Designing a minibinder against a RES domain-containing protein

The target is a RES domain-containing protein: MYPDIWAACRETAAPGPLKGTLLRLVESQEQVATNRLVDSLEEQAALEAMLEATKPPLPAEGPRHYLLVTPFRYPPLRHGSRFGRRFEPSLFYGSLSLSTLLAEAAFYRFYFWYGMAIPPASALVTRHTVFEAAYRSRRGLRLQEPPFDAFRDALTHPADYRATQQLGTALREAGVQAFEYRSARDEGINVALFTPRALADARPRSQEHWLCETDGAHVRFLGETQTQVHVLPLERFLVEGVLPMPAA

The starting minibinder: SERALVKKFIRRAFRYYRDTGSKIYRRIFISLIAYFFNTDDWERLFKATFEELRALLEEVMNA

Co-folded model of the target and the binder:
């Protein structure tokens, strides 16, 4: 059984001003990706036309910069997300520190690796962008603070999202636009946005190119302005020896 | 032919998705699947597991 966190907290919850700067890690731009799929400029044009014919519509409101809009444009994955059910609009997730961002990203790299029936033969190398974006809302919450902090175990559960998905639905219905919450993958704080209106600026405040190398034992990150490789071992994410596999 | 061209793009997009775990190549693959089958069932396609997407690739290659 999982708790009804909103029912327990709503009488004392006080949605109010929330602002800050988030970090988000995304994959390389789509245009570079499509170049690798074609053998000529004519094929590139054909591929782009096919993709344009199938793109979901842009959100009606909010910034139009692709880094900021894309998380809201596409439906959620099979299991939804921590705070979003699979049939609800997607949330925009970010982290308040690089350490937390990389832990969140590494977990999902391991999730992908161990989600295949036959593991990859060699390490996977991927290209990413880490960007900063400002958020601001008059209807925000901090789930790491009272009254919500009483539910820390459910809020940070490594695999069972039922309580947090129920909370996410209730927060959206109550008109909450953004909230901060403690990461389940690191000691830091994440942020989630229900609406593009919670993004404070039309553009990211900064961007940086990053490389990621994933194998079954480690995820390694290196940013173009960084002097050290960030190494995240699988062991960090195991719970009783098992990699958590979130499910709806 | 357009059919052969779409199949080539689908196969290559899946290969890059398999080899990298890229959400961008996953999205490209799904879009091309939707194009090939002329479907707008985005909920099913975006919620598909890796193995379900592999099965869709096989369906395309045999069509």

Nothing here is measured in an experiment; the structures and the effects on binding are all computed predictions.

1. We begin with S22H+F50Y. In the binder, the loop residue Ser22 hydrogen-bonds to target Glu27, and Phe50 in helix 4 rests against target Met116. The modelled interaction stays about the same, so the starting design remains the parent, our best design so far. His22 lies against target Glu27 and Thr126 without the hydrogen bond, and Tyr50 has no lasting contact. The contacts gained may offset those lost.

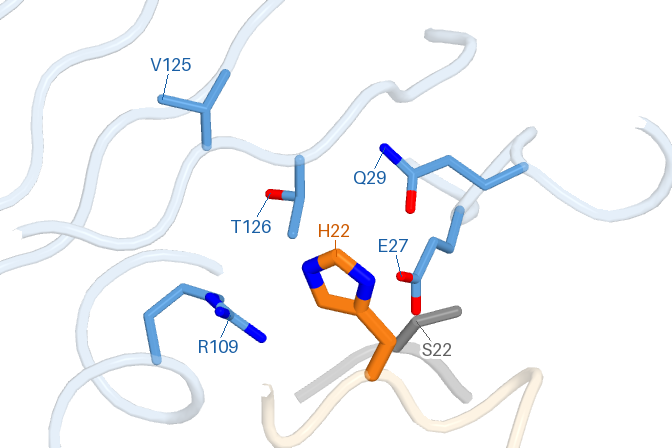
S22H, with the old side chain in gray, the new one in orange, and target residues including Glu27 and Thr126 in blue. Only one of the repeated predictions is pictured each time, with dashes for its possible hydrogen bonds; the text counts only contacts that most of the models share.

2. K23R+S31G changes helix 2, where Lys23 touches target Glu27 and bonds to it through the binder backbone, while Ser31 grazes target Leu51 and Thr54. The pair is expected neither to help nor to hurt, and we keep the parent. Arg23 retains the backbone bond and adds a hydrogen bond to target Tyr108, and the Gly31 backbone bonds to Thr54. Extra hydrogen bonds need not pay, perhaps because they replace bonds to water.

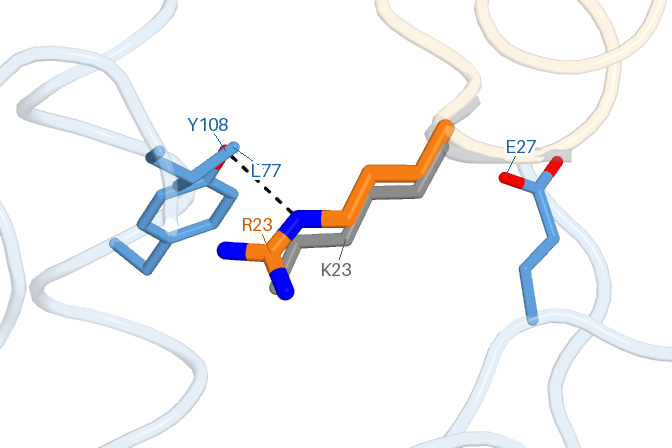
K23R beside target Glu27, Leu77 and Tyr108.

3. Now take T20V+E52Q. Thr20 in helix 1 makes a backbone hydrogen bond to target Arg109, and Glu52 in helix 4 forms a salt bridge with target Arg78. The prediction hardly moves, so the parent stays. Val20 keeps the backbone bond and reaches target Thr126, while Gln52 lets go of Arg78. Either that bridge contributes little, or the new contact compensates.

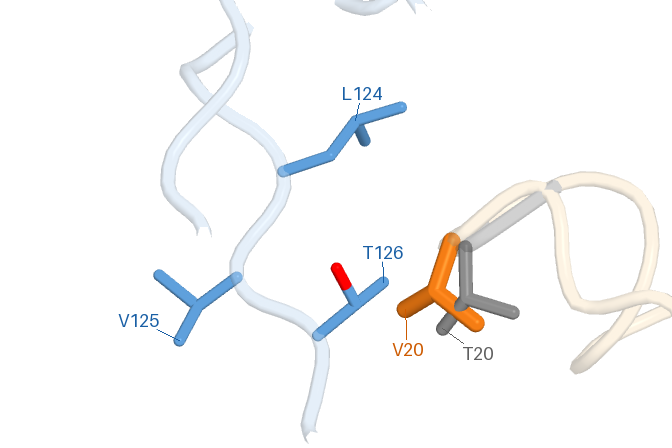
T20V with target Leu124, Val125 and Thr126.

4. In K47Q+T49D, both swaps sit near target Arg78. Lys47 in helix 3 lies along target Leu77, Arg78 and Arg86, bonding to the Arg86 backbone, and the binder's loop residue Thr49 also touches Arg78. The result is a predicted gain, and this mutant becomes the parent. Asp49 forms a salt bridge with Arg78, while Gln47 preserves the bond to Arg86. Removing a positive charge and adding a negative one plausibly suits this arginine-rich patch, though we cannot divide the credit.

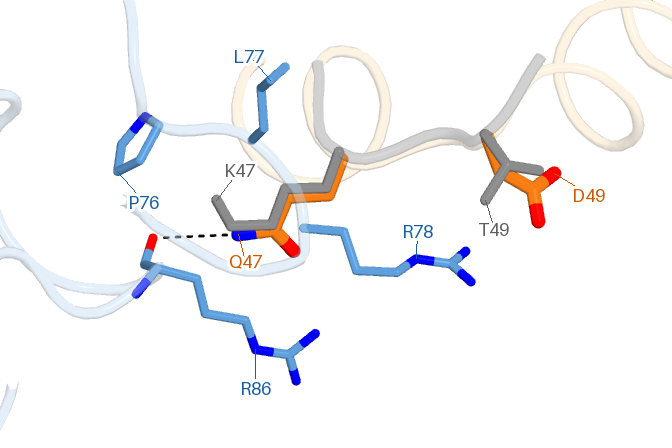
K47Q+T49D against target Pro76, Leu77, Arg78 and Arg86.

5. E2Q+R18M removes charges from helix 1, where Glu2 only brushes target Met50 and Arg18 does the same at target Met116. Predicted binding is essentially unchanged, and neither swap is kept. Gln2 settles against Met50, but Met18 remains at the fringe. Both positions are probably too peripheral to matter much.

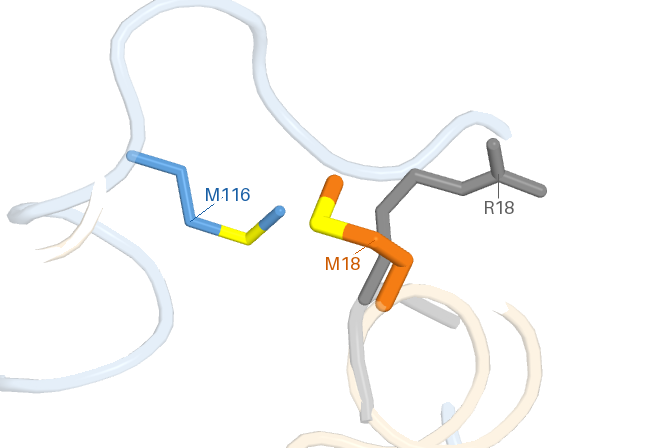
R18M near target Met116.

6. The next mutant is I28V+E51Q. Ile28 in helix 2 sits against target Glu30, Leu37 and Leu51, while Glu51 in helix 4 scarcely reaches target Ala117. The modelled interaction is about as strong as before, so we stay with the parent. The smaller Val28 holds only Leu51, and Gln51 has no steady partner. The surrendered contacts appear dispensable.

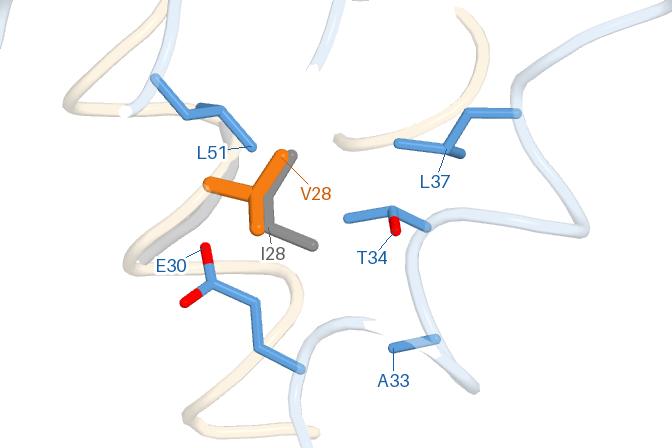
I28V among target Glu30, Ala33, Thr34, Leu37 and Leu51.

7. E43R+F46M takes us to helix 3. The binder's Glu43 skims target Pro75, and Phe46 leans on target Tyr74 and Pro75. Together the swaps are predicted to stabilize the complex, and both are carried forward. Arg43 lies against Pro75 and target Phe87, while Met46 keeps Pro75. Nearby, binder Trp42 gains contact with Pro75, and binder Gln47 bonds to the backbone of target Pro76. The whole helix seems to fit this target loop more closely.

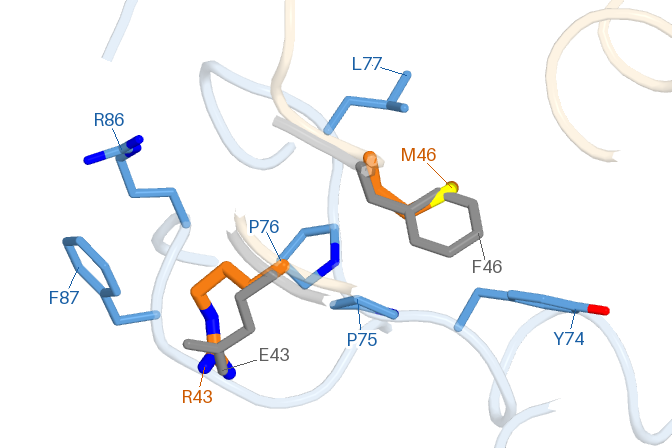
E43R+F46M alongside target residues including Tyr74, Pro75 and Phe87.

8. R43D+M46P revisits those positions, where Arg43 contacts target Pro75 and Phe87 and Met46 also meets Pro75. The modelled interaction gets much weaker, and the mutant is dropped. Neither new residue holds the target, and binder Trp42 loses its grip on target Thr54 and Pro56. Proline probably distorts helix 3, and aspartate lacks arginine's reach; either could contribute.

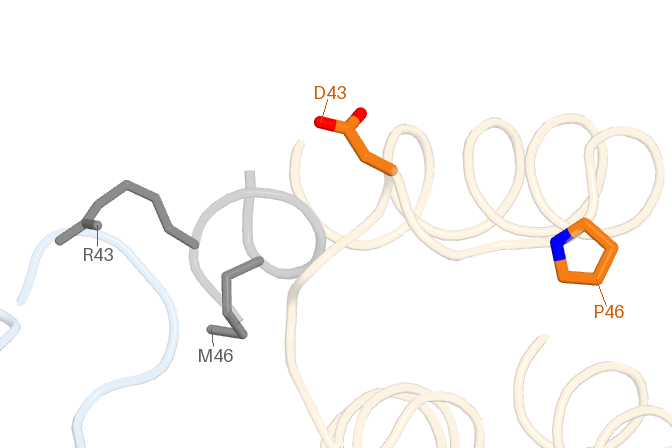
R43D+M46P, with the old binder laid onto the new pose and no target residue close enough to draw.

9. Consider S22K+R27S. The binder's loop residue Ser22 hydrogen-bonds to target Glu27, and Arg27 in helix 2 rests on target Tyr74. We get a large predicted loss, so the parent stands. Lys22 pairs with target Glu30 instead, and Ser27 makes no lasting contact. The backbone bonds from binder Thr20 to target Arg109 and from binder Ile24 to Glu27 also disappear. Lysine may pull the loop out of position, although losing the Tyr74 contact could matter as much.

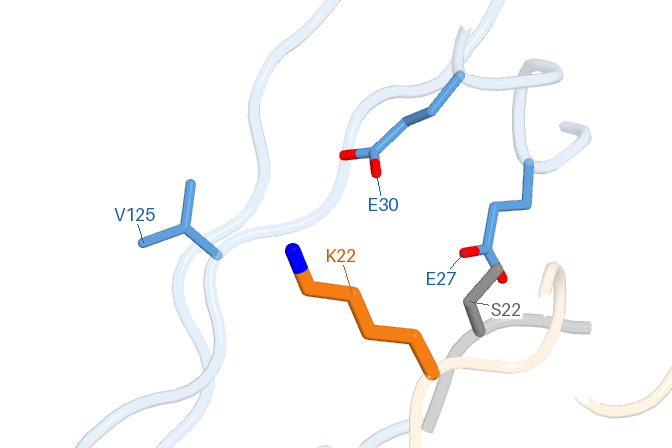
S22K with target Glu27, Glu30 and Val125.

10. Y17F+I28L alters Tyr17 in helix 1, which just reaches target Phe112, and Ile28 in helix 2, which touches target Glu30, Leu37 and Leu51. This pair is expected to hurt and is set aside. Phe17 stays marginal, while Leu28 trades Leu37 for target Ala33 and Thr34. The contacts offer no clear explanation.

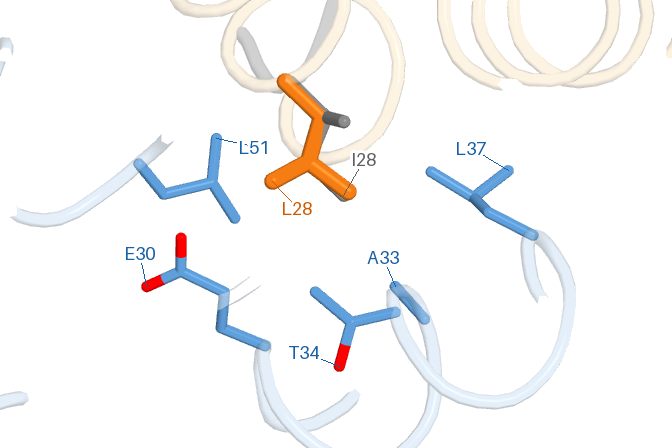
I28L surrounded by target Glu30, Ala33, Thr34, Leu37 and Leu51.

11. With R43H+D49Q, we replace Arg43 in helix 3, lying against target Pro75 and Phe87, and the loop residue Asp49, salt-bridged to target Arg78. The swaps are predicted to destabilize the complex, so neither survives. His43 touches the same partners, but Gln49 meets Arg78 without a salt bridge, and binder Gln47 loses hydrogen bonds to target Pro76 and Arg78. Erosion of this polar network is a likely cause.

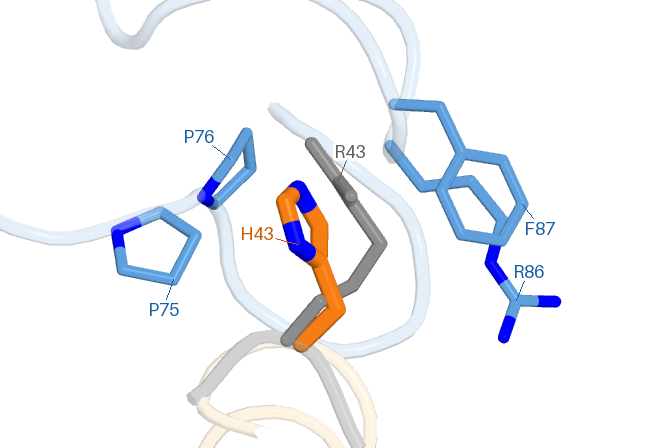
R43H next to target Pro75, Pro76, Arg86 and Phe87.

12. D19L+R43K pairs a swap at Asp19 in helix 1, in glancing contact with target Leu124, with another at Arg43, which spans target Pro75 and Phe87. The modelled interaction gets weaker, and we keep the parent. Leu19 still hardly meets Leu124. Lys43 retains Pro75 but misses Phe87, and binder Gln47 loses a hydrogen bond to target Arg86. This suggests that positive charge alone cannot replace arginine, though D19L may share the responsibility.

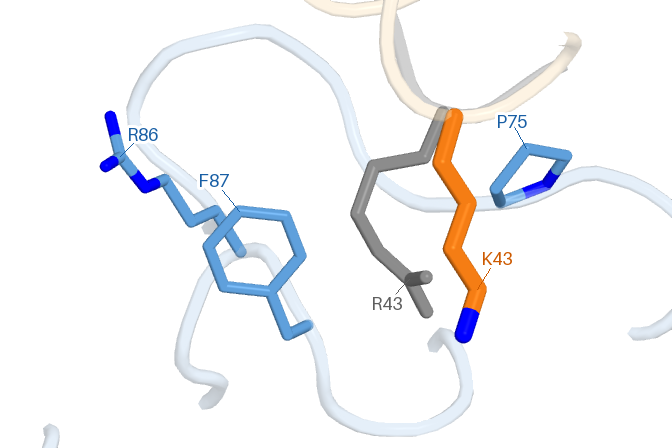
R43K facing target Pro75, Arg86 and Phe87.

13. K23M+I24L sits at the start of helix 2. Both old residues bond through their backbones to target Glu27, and Ile24 also nestles against Glu27 and target Glu30. The pair is expected to help, giving us a new parent. The backbone bonds persist, Met23 reaches target Leu77 and Tyr108, and Leu24 exchanges Glu30 for target Ala33. Elsewhere, binder Ala13 meets target Leu37, and the binder's Ser31 backbone bonds to target Thr54. Better nonpolar contact from one or both swaps is a reasonable explanation.

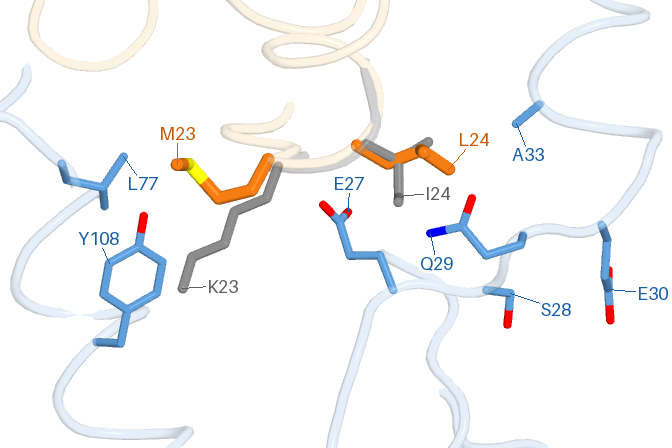
K23M+I24L with target residues including Glu27, Ala33, Leu77 and Tyr108.

14. A34L is a single swap in helix 2, where Ala34 sits against target Thr54. The modelled interaction gets stronger, and Leu34 joins the parent. Yet leucine itself only grazes Thr54. Binder Ser31 now bonds to Thr54 through its side chain instead of its backbone, and binder Met46 loses a contact with target Tyr74. The predicted gain belongs to this swap, but it may be indirect, through a small adjustment of the helices.

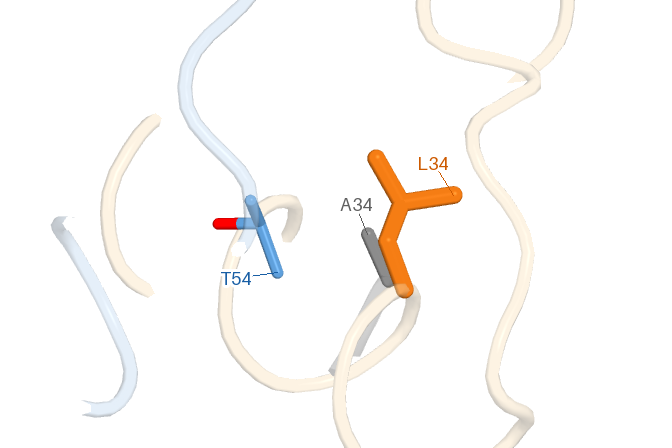
A34L beside target Thr54.

15. L34I replaces that leucine, with its light touch on target Thr54, by its isomer. There is no appreciable predicted change, and leucine stays. Ile34 contacts Thr54 more fully, but binder Ser31 loses its bond there and binder Tyr35 leaves target Ala53. These effects may cancel.

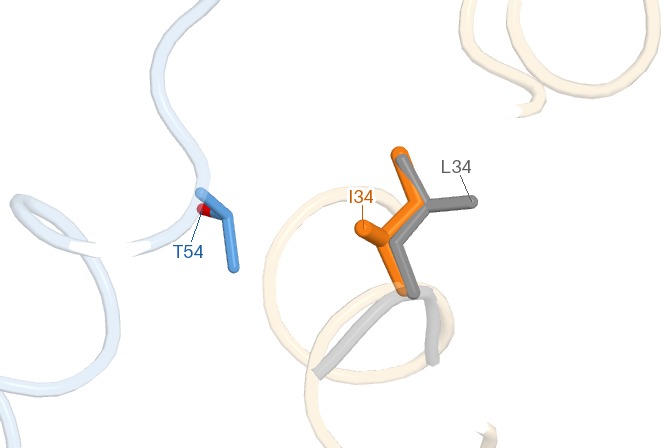
L34I near target Thr54.

16. Now we try F9K+E52L. Phe9 in helix 1 lies among target Leu37, Val38, Glu43, Leu47 and Met50, while Glu52 in helix 4 pairs with target Arg78. This mutant is predicted to destabilize the complex severely and is discarded. Lys9 gains a salt bridge to target Glu43 and a bond to the Leu37 backbone, but gives up Leu47 and Met50, and binder Lys8 loses its own bridge to that glutamate. Leu52 has no steady contact. Since losing the Glu52 bridge is tolerated in mutant 3, the likelier cause is putting a charge in the ring's largely hydrophobic site.

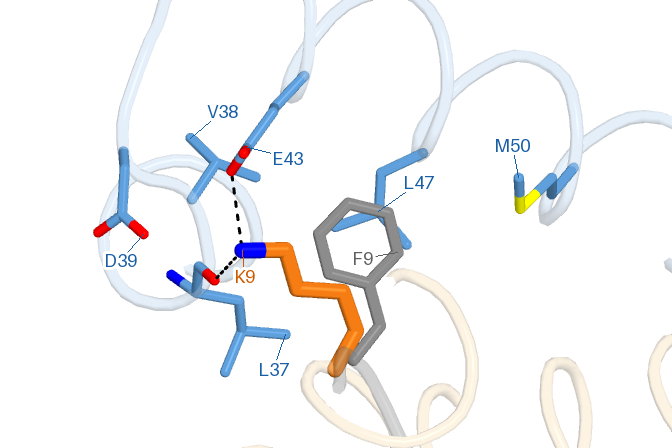
F9K among target residues including Leu37, Glu43, Leu47 and Met50.

17. E2N+T20I changes both ends of helix 1. Glu2 brushes target Met50, and the Thr20 backbone bonds to target Arg109. Predicted binding holds about level, and the parent is retained. Asn2 remains peripheral, while Ile20 keeps the bond and touches target Thr126, as valine does. A bond made by the backbone probably explains why these different side chains are tolerated.

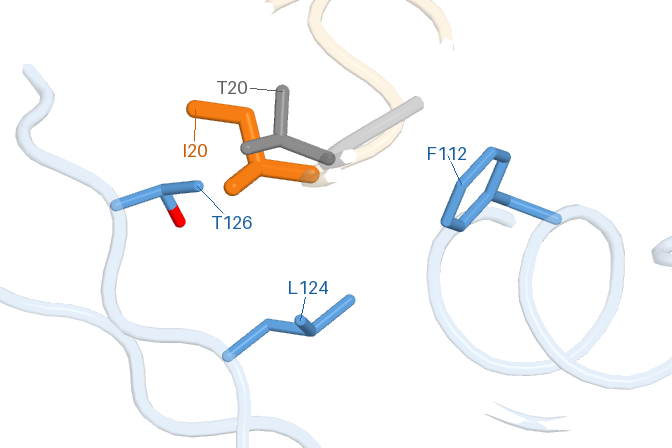
T20I with target Phe112, Leu124 and Thr126.

The best design overall is mutant 14, carrying K23M+I24L+A34L+E43R+F46M+K47Q+T49D. It shows a large predicted gain over the start, and its interface is modelled with confidence.

Its sequence is: SERALVKKFIRRAFRYYRDTGSMLYRRIFISLILYFFNTDDWRRLMQADFEELRALLEEVMNA

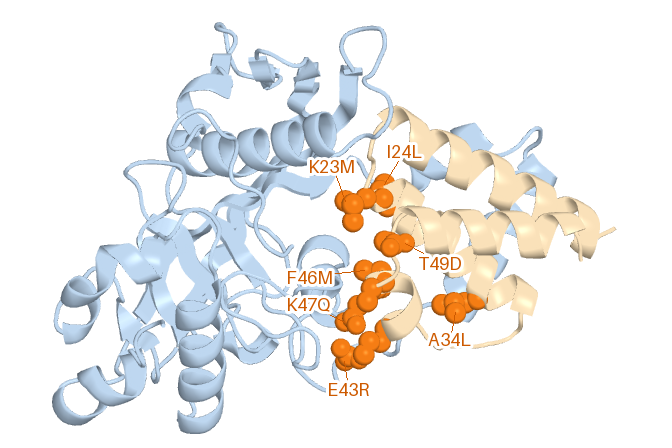
The whole final complex, with the target in pale blue, the binder in pale orange and the side chains that differ from the start as orange spheres.

So what does this target want from a binder? On helix 1, the predictions favor keeping a large hydrophobic residue, Phe9, against target Leu37, Leu47 and Met50. In the model, binder Tyr25, Leu32 and Tyr35 extend that nonpolar surface, while binder Lys8 and Arg12 meet the acidic edge formed by target Asp39 and Glu43.

Around the start of helix 2, they favor preserving the backbone bonds to target Glu27 and Arg109, with nonpolar Met23 and Leu24 on the binder and its Arg27 against target Tyr74. Further along, leucine or isoleucine suits binder position 34. At the target loop from Tyr74 to Arg78, the preferred binder pairs are Arg43 with Met46, covering target Pro75 and nearby Phe87, and neutral, hydrogen-bonding Gln47 with acidic Asp49, facing target Arg78 and Arg86.

The predictions argue against lysine at binder position 9, proline in helix 3, replacing Arg43 or Asp49, and the combinations S22K+R27S and Y17F+I28L, although each warning comes from paired swaps. Binder positions 2, 18, 20, 50 and 51 tolerate the swaps tried, with no clear predicted gain.